The target is 4,4'-diaponeurosporenoate glycosyltransferase, an enzyme of bacterial carotenoid synthesis. The site considered here spans helices and neighboring loops and strands, where acidic side chains lie beside hydrophobic ones.

Target sequence: MIDVFAVIVPAHNEEDEIKGCLESVMASVSYARHTSAVAHIRVIVVADACTDSTLDLVTDFASRNPIVEVVTVSFNNVGIARNTAAEYFIGQRGIHTQPALDAMWLAFTDADSRVPEHWIASQIRHAELGVDCVVGTVAPRPETGSSELLAKWHAAHELGEDHPFVFGANLGVRGSYFELVDGIPPLPCGEDAALVAAVLDAGGRVLRTDTCRVLTSARLEGRAAGGFSAYLQELA

The binder is a nanobody of 116 residues, starting as: QLQLVESGGGLVQAGGSMRLSCAASGSISNRWMGWHRQAPGKQRELVAAIYGDYTDYDDSVKGRFTISRDNTKNTVYLQMNSLKVEDTAVYYCARTFYGIYEAAYWGQGTQVTVSS

The two are predicted to dock like this:
């Protein structure tokens, strides 16, 4: 059912995190190749307005991993970076037929996140059962925040099946539905929730699941509280 | 299937202005849209692209051309000012893929001729 799978990773100044992220993605690629009939997997890193070593690190990683490709942009906007990479990937395939788009999957994670080994395979399995959009869960990585911060976060976020959240770091969509809803809107924020809502409104099957939980940095810079809080508020 | 129809081309003297329009048969609000051109004997080249408020221009037209859009009419515009003879080309509206200058859907083209 899924023949082509693209992992899209927007990155802005994540020199300390990007290697760990890509290593977790590559482990998920390896697992999916052993457990599914997916023919092609690509990883597209969008280096967006980087001023640190992120671009150099990703370029080096891509030189050693042929399925990893770097796209350099200057939007400084995660939603625009995600949409641009998705459109780039679709354009590279040159196939816009309904059957080809129905067999295509676009999955998003962030440069400071770690995906579980079964992340790609889990989404392929859901797609084979007729799911058109997978809305996964995100939790803070235990080693990146204090026990008190982590406890507060989990007290405020009841994760599980049918959870009410949309996390841009754990989102997957069938290519045909991405095209049908005209992609990701150019919003300053809330673009991920807007995509999910559009798929649902178009009659797509949206699955809110905890089967492929992503771990993301709890450090700092609005990363722990601001990023998650702002994101979750847009969902509600 | 998305259809794109260009209009507004024609003959103009050097230094003049012209506005091209591209009407789309469906929504284009969340897509990179672009204007490409093909001069006689040359390859088709991207002139300008737009996505939301973000625009990108070929260096040869920066400061002279402005791409814009009206999402309520599913229409993209190219305002061309200070036209030069070398701007003479067939202009194509496209849903374009940023970064590789390839298009998913093309219009039929509209001729722009700049006379000295």
């Amino acid at each position: 059912m899924i023949d082509v799978f693209a992992v899209i990773v927007p990155a802005h100044n994540e020199e300390d995190e990007i290697k760990g992220c890509l290593e977790s993605v590559m482990a998920s690629v390896s697992y999916a190749r052993h457990t599914s009939a997916v023919a092609h997997i690509r990883v597209i890193v969008v280096a967006d307005a980087c001023t640190d070593s992120t671009l150099d690190l990703v370029t080096d990683f891509a030189s050693r991993n042929p399925i990893v490709e770097v796209v350099t942009v200057s939007f400084n906007n995660v939603g625009i970076a995600r949409n641009t990479a998705a459109e780039y990937f679709i354009g590279q395939r040159g196939i816009h037929t309904q059957p080809a788009l129905d067999a295509m999957w676009l999955a998003f994670t962030d440069a400071d996140s770690r995906v579980p080994e079964h992340w790609i395979a889990s989404q392929i399995r859901h797609a084979e059962l007729g799911v058109d959009c997978v809305v996964g869960t995100v939790a803070p990585r235990p080693e990146t925040g204090s026990s008190e911060l982590l406890a507060k976060w989990h007290a405020a976020h009841e994760l599980g099946e049918d959870h009410p959240f949309v996390f841009g770091a754990n989102l997957g969509v069938r290519g045909s539905y991405f095209e049908l809803v005209d992609g990701i809107p150019p919003l300053p924020c809330g673009e991920d929730a807007a995509l999910v809502a559009a798929v649902l409104d178009a009659g797509g099957r949206v699955l809110r699941t905890d089967t492929c939980r992503v771990l993301t940095s709890a450090r700092l810079e609005g990363r722990a509280a601001g990023g998650f809080s702002a994101y979750l508020q847009e969902l509600a | 299937q998305l259809q794109l129809v260009e209009s507004g081309g024609g003959l103009v003297q050097a230094g003049g202005s012209m506005r091209l329009s591209c009407a789309a048969s469906g929504s284009i609000s969340n897509r990179w849209m672009g204007w490409h051109r093909q001069a006689p004997g040359k390859q088709r080249e991207l002139v300008a692209a737009i996505y939301g408020d973000y625009t990108d221009y070929d260096d040869s037209v920066k400061g002279r051309f402005t791409i814009s859009r009206d999402n309520t009419k599913n229409t993209v515009y190219l305002q061309m000012n200070s036209l030069k003879v070398e701007d003479t080309a067939v202009y194509y509206c496209a849903r374009t893929f940023y970064g590789i200058y390839e298009a998913a859907y093309w219009g039929q083209g509209t001729q722009v001729t700049v006379s000295s």

All complex structures here are predictions, and each effect on binding is estimated from the computed interface rather than measured. Residues are numbered sequentially along each chain, not by an antibody scheme.

In the starting model, the nanobody's CDR1 loop meets the target's acidic E87, E179 and D182, CDR2 lies against I80, and CDR3 follows the helix from T84 to G91. Each round makes one or more substitutions in the best design so far, called the baseline.

## Round 1: R31Y

R31Y, in CDR1, is expected to hurt badly. The original arginine forms salt bridges with the target's E87, E179 and D182, and a hydrogen bond to the E179 backbone. Tyrosine has no positive charge to offer this cluster, which probably matters in this version of the binder. The variant cannot be placed reliably on the target, so its own contacts are unknown.

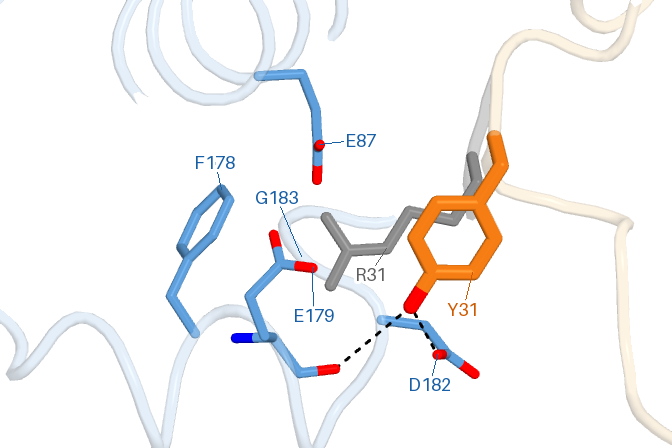
R31Y near target E87, E179 and D182, with the old side chain gray, the new one orange and target residues blue. In every panel, a dashed line is a polar contact in that particular model; a bond that most other predictions lack is treated as absent in the text.

## Round 2: R31W + R95Y

Combining R31W in CDR1 with R95Y in CDR3 underperforms severely in silico. The binder's R95 normally pairs with the target's E179, so both substitutions replace an acid-facing arginine with a bulky, neutral ring. No dependable complex emerges. Lost charge pairing is a plausible cause, though the share of each substitution is unknown.

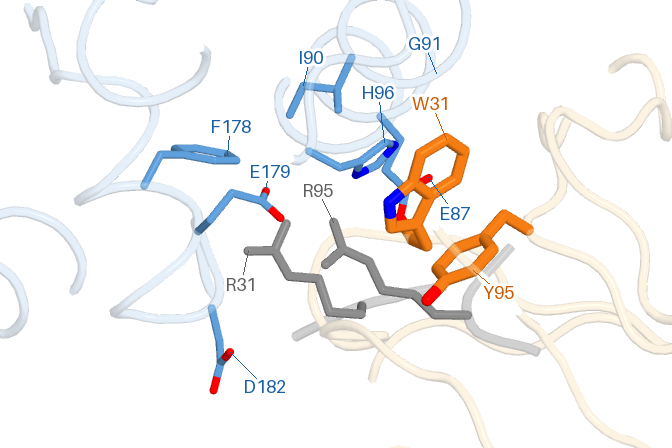
R31W + R95Y beside target E87, H96, E179 and D182.

## Round 3: R31E + F97R

R31E + F97R is expected to reduce affinity sharply. Glutamate puts a negative charge where R31 faces the target's acids, while arginine replaces a CDR3 ring that rests on target E87, I90, G91 and H96. Repulsion and lost packing could both contribute, but the predicted arrangement is too uncertain to show either.

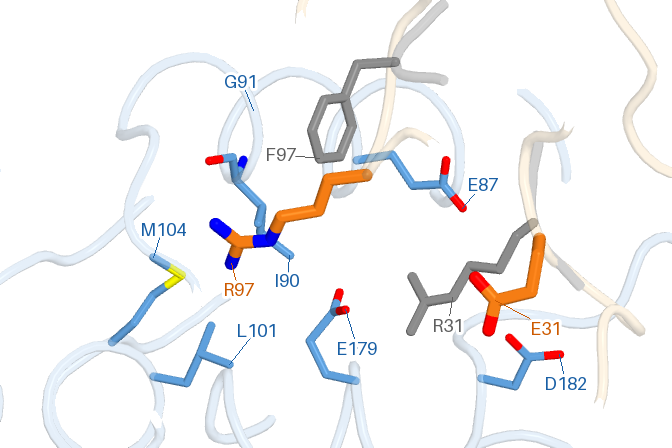
R31E + F97R laid onto the baseline's pose, near target E87, I90, G91, E179 and D182.

## Round 4: Y54L

The CDR2 substitution Y54L underperforms in silico. Tyrosine lies against the target's F75 and I80, and with leucine the nanobody has no well-defined placement. Since leucine is also hydrophobic, the result suggests that the ring's reach or flat shape matters here.

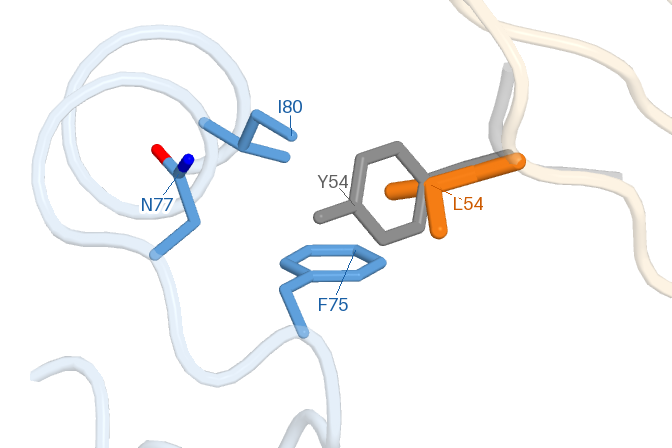
Y54L beside target F75, N77 and I80.

## Round 5: Y51F

Predicted binding is about unchanged by Y51F in CDR2, and the starting design remains the baseline. Removing the hydroxyl gives up hydrogen bonds to the target's N83 and the backbone of I184, while the ring still sits against I80, N83 and P186. Nonpolar packing therefore seems to be this position's main contribution. A hydrogen bond can add little overall when its partners could bond to water instead.

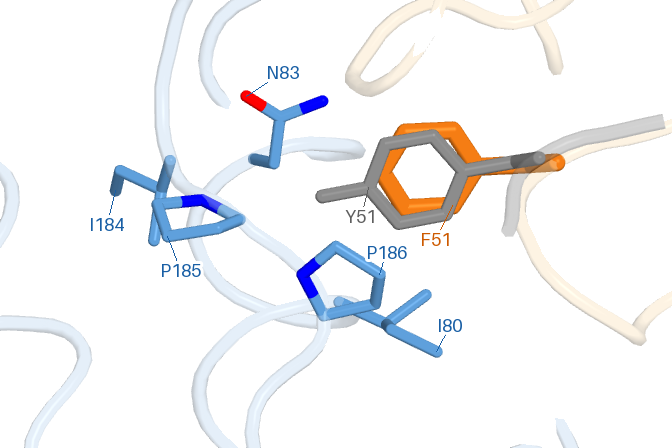
Y51F among target I80, N83, I184 and P186.

## Round 6: Y51E + F97Y

Together, Y51E + F97Y are expected to hurt greatly, and they yield no trustworthy pose. Glutamate brings a charge to the largely nonpolar surface around target I80 and P186, where shedding its water would be costly. F97Y keeps the ring that lies near target E87 and G91. Chemistry makes Y51E the likelier culprit, but this pair cannot establish that.

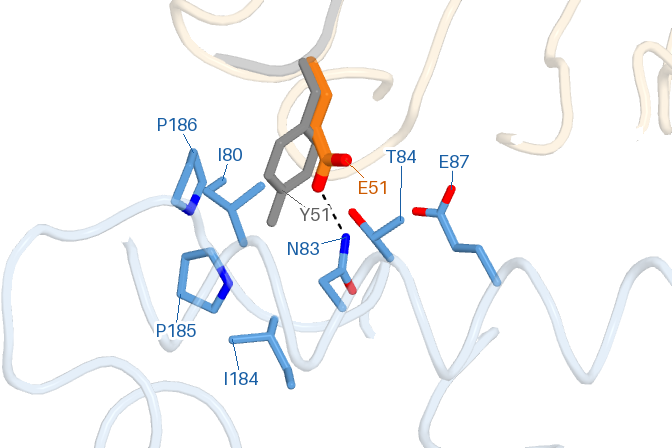
Y51E near target I80, N83, I184 and P186.

## Round 7: Y51T + Y54D

Y51T + Y54D underperforms by a wide margin in silico. Between them, these CDR2 tyrosines cover the target's F75, I80, N83 and P186. Small, polar threonine and charged aspartate probably cover that surface poorly, although there is no reliable complex to inspect.

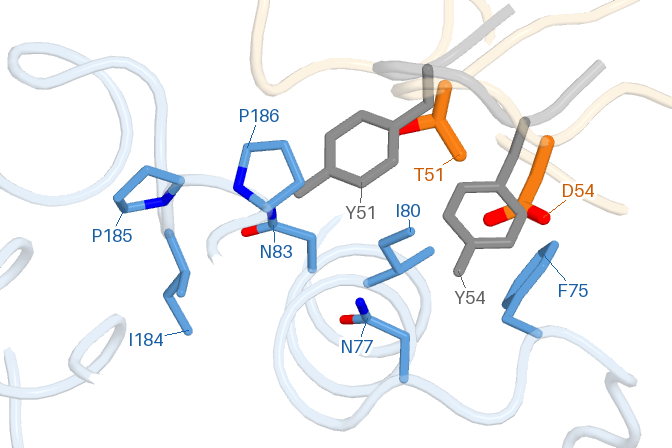
Y51T + Y54D with target F75, I80, N83 and P186.

## Round 8: F97T

On its own, F97T is expected to reduce affinity. The phenylalanine spans target E87, I90, G91 and H96, whereas threonine touches only Y88. A short, branched side chain apparently cannot replace the broad face of a ring along this helix. The starting design is still the baseline.

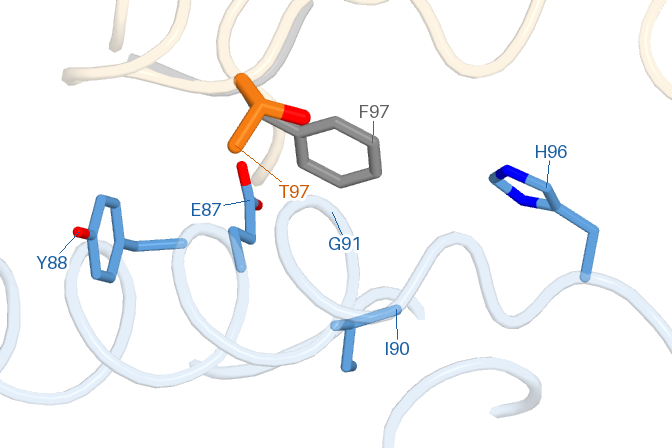
F97T near target E87, Y88, I90, G91 and H96.

## Round 9: G99L

G99L, in CDR3, outperforms the baseline in silico and is carried forward. Glycine makes no consistent contact, but leucine reaches the target's V71, T84 and Y88, between a strand and the helix. The binder's neighboring Y98 loses its contact with T84. Burying more hydrophobic surface appears to outweigh that loss.

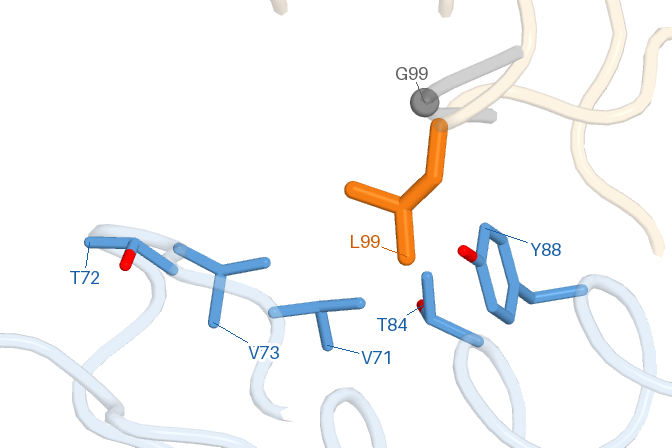
G99L beside target V71, V73, T84 and Y88.

## Round 10: W32V + Y101R

Added to the G99L baseline, W32V + Y101R is expected to hurt. In CDR1, W32 leans on the target's F75 and hydrogen bonds to T84, and valine does neither. Nearby, the binder's S27 loses its hydrogen bond to D182, and N30 loses contacts with N83 and I184. Position 101 in CDR3 has no lasting target contact before or after, which points toward W32V without isolating it.

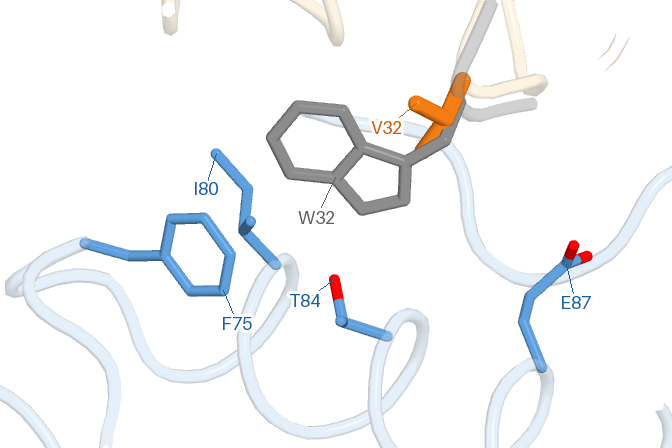
W32V near target F75, I80 and T84.

## Round 11: I28D + F97A

The pair I28D + F97A underperforms in silico. Position 28 in CDR1 only grazes the target's D182 with either side chain. Alanine at 97 gives up the ring's contacts with E87, G91 and H96. The binder's T96 now touches E87, but R95 loses the salt bridge it makes to that residue in the current baseline. The result agrees with F97T, though a cost from I28D cannot be excluded.

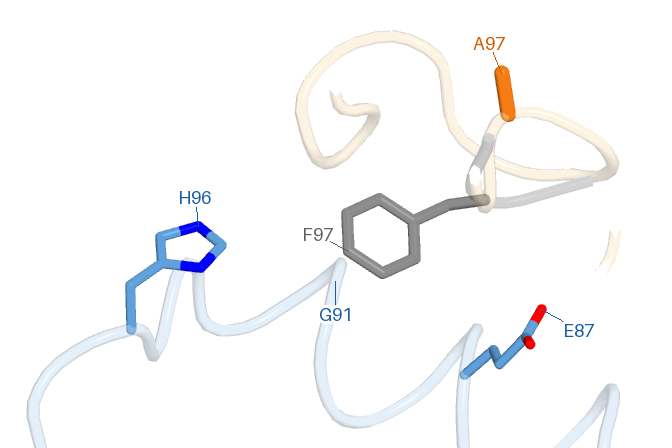
F97A with target E87, G91 and H96.

## Round 12: R31S + W32Y

A large reduction in affinity is expected from R31S + W32Y. Serine cannot reproduce the arginine's salt bridges to target E87, E179 and D182, and tyrosine reshapes the ring that meets F75 and T84. The complex is too uncertain to read, so either of these adjacent CDR1 changes, or their combination, could be responsible.

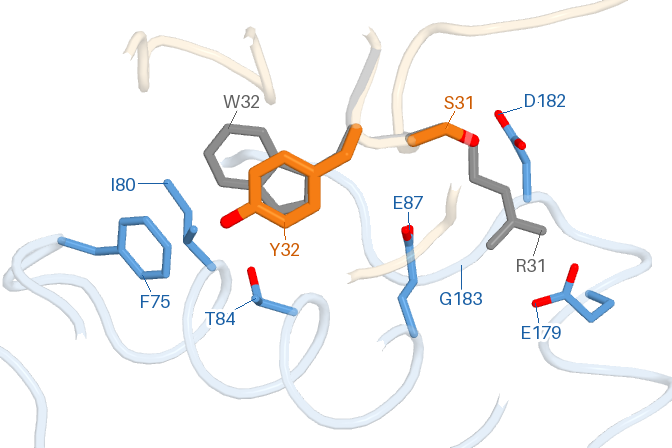
R31S + W32Y laid onto the baseline's pose, near target F75, T84, E87, E179 and D182.

## Round 13: I100L + A104K

I100L + A104K, both in CDR3, is expected to enhance affinity and joins G99L in the baseline. Leucine keeps the isoleucine's contacts with target Y88 and G91 and extends to Q92. Where alanine merely brushes the target's H96, lysine forms a salt bridge with E179.

Elsewhere, the binder's N30 loses hydrogen bonds to N83 and the D182 backbone, along with its packing against I184. The added packing, the new charge pair or both may explain the net gain.

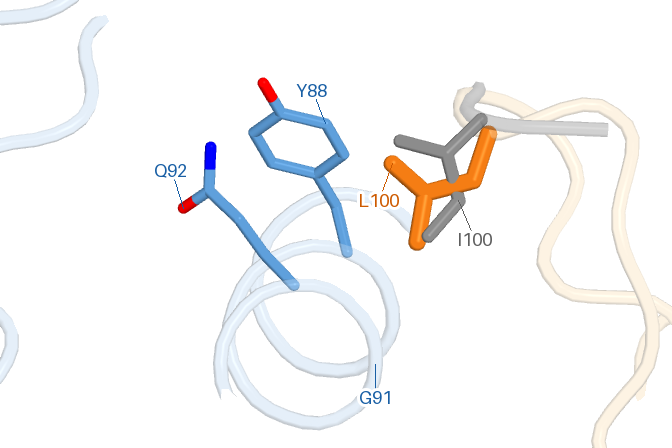
I100L against target Y88, G91 and Q92.

## Round 14: Y51I + F97Y

With Y51I + F97Y, the design outperforms the baseline in silico, and both substitutions are kept. Isoleucine retains target I80 and P186 while giving up the tyrosine's contacts with N83 and I184. Y97 rests on E87 and G91 but no longer on H96. The binder's N30 recovers the contacts lost in the previous round, and Y54 parts from I80.

Both substituted residues lose contacts, so their own interactions do not explain the gain, though the recovery at N30 might. F97Y also appears in round 6, and its acceptance here strengthens the suspicion that glutamate at 51 is the problem there.

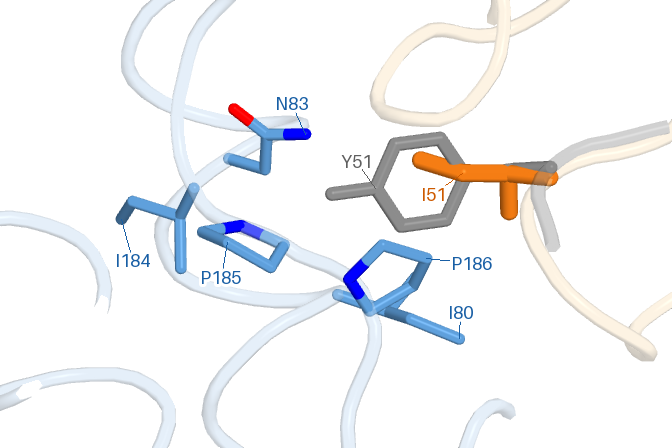
Y51I among target I80, N83, I184 and P186.

## Round 15: R31S + T96I

R31S + T96I is expected to help and becomes part of the baseline. Serine trades the arginine's salt bridges to target E87, E179 and D182, and its contact with F178, for a hydrogen bond to D182. Position 96 in CDR3 only skims E87, before and after. Meanwhile, the binder's R95 switches from E179 to D182, N30 gains a hydrogen bond to the G183 backbone, and Y98 regains T84.

Every earlier variant lacking R31 fares very poorly, including one with this same serine. Here, however, W32 is intact and K104 is present. One reading is that K104 and R95 now cover the acidic cluster between them, making R31 dispensable. The contribution of T96I remains unresolved.

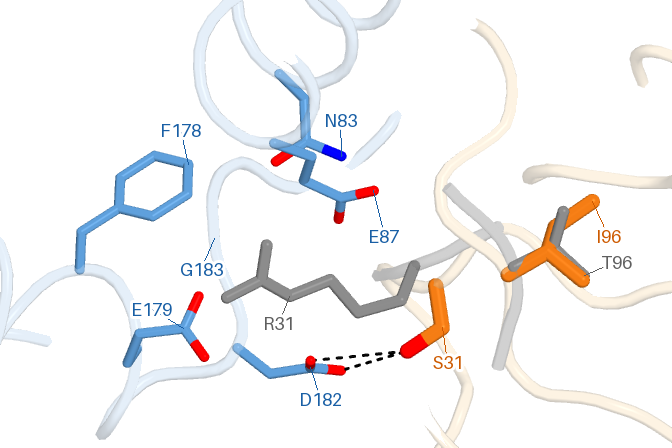
R31S + T96I near target E87, F178, E179, D182 and G183.

## Round 16: L99N

L99N underperforms heavily in silico, so leucine stays. Asparagine is similar in size but polar, and it keeps no stable contact where leucine meets target V71, T84 and Y88. The losses spread: binder I51 parts from P186, Y54 from S74, and Y97 from E87. Together with G99L, this argues that the position needs a hydrophobic side chain rather than bulk alone.

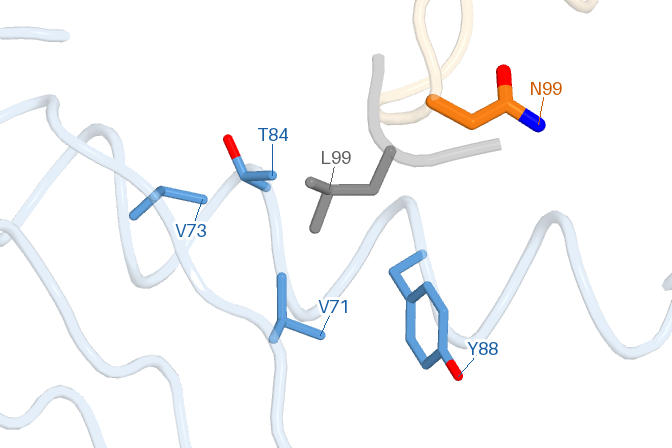
L99N beside target V71, V73, T84 and Y88.

## What this target wants

The best design is the one from round 15, which far outperforms the start in silico and has a confidently predicted interface. It carries R31S + Y51I + T96I + F97Y + G99L + I100L + A104K.

Final sequence: QLQLVESGGGLVQAGGSMRLSCAASGSISNSWMGWHRQAPGKQRELVAAIIGDYTDYDDSVKGRFTISRDNTKNTVYLQMNSLKVEDTAVYYCARIYYLLYEAKYWGQGTQVTVSS

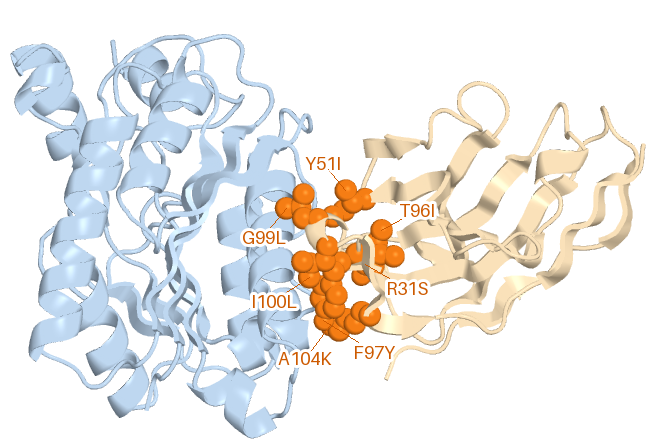
The final complex, with the target pale blue, the binder pale orange and side chains that differ from the start as orange spheres.

The predictions favor hydrophobic coverage along the target's helix and its flanks. The clearest case is leucine at binder position 99, against target V71, T84 and Y88. Beside it, they favor an aromatic ring at 97 over E87 and G91, with aliphatic L100 reaching Y88 and Q92. The binder's W32, Y54 and Y98 gather around target F75. Position 51 suits a side chain that packs against I80 and P186, whether aromatic or aliphatic, and needs no hydroxyl.

For the target's E87, E179 and D182, the models favor positive partners, but the source of that charge can move. The final binder supplies it through R95 and K104, while N30 and S31 provide hydrogen bonds around D182.

The predictions argue against glycine or a polar residue at 99, small side chains at 97, and losing the ring at 54. Less directly, the paired substitutions warn against acidic residues at 51 or 54 and against replacing W32. They favor giving up R31 only in a design where other basic residues cover the target's acids.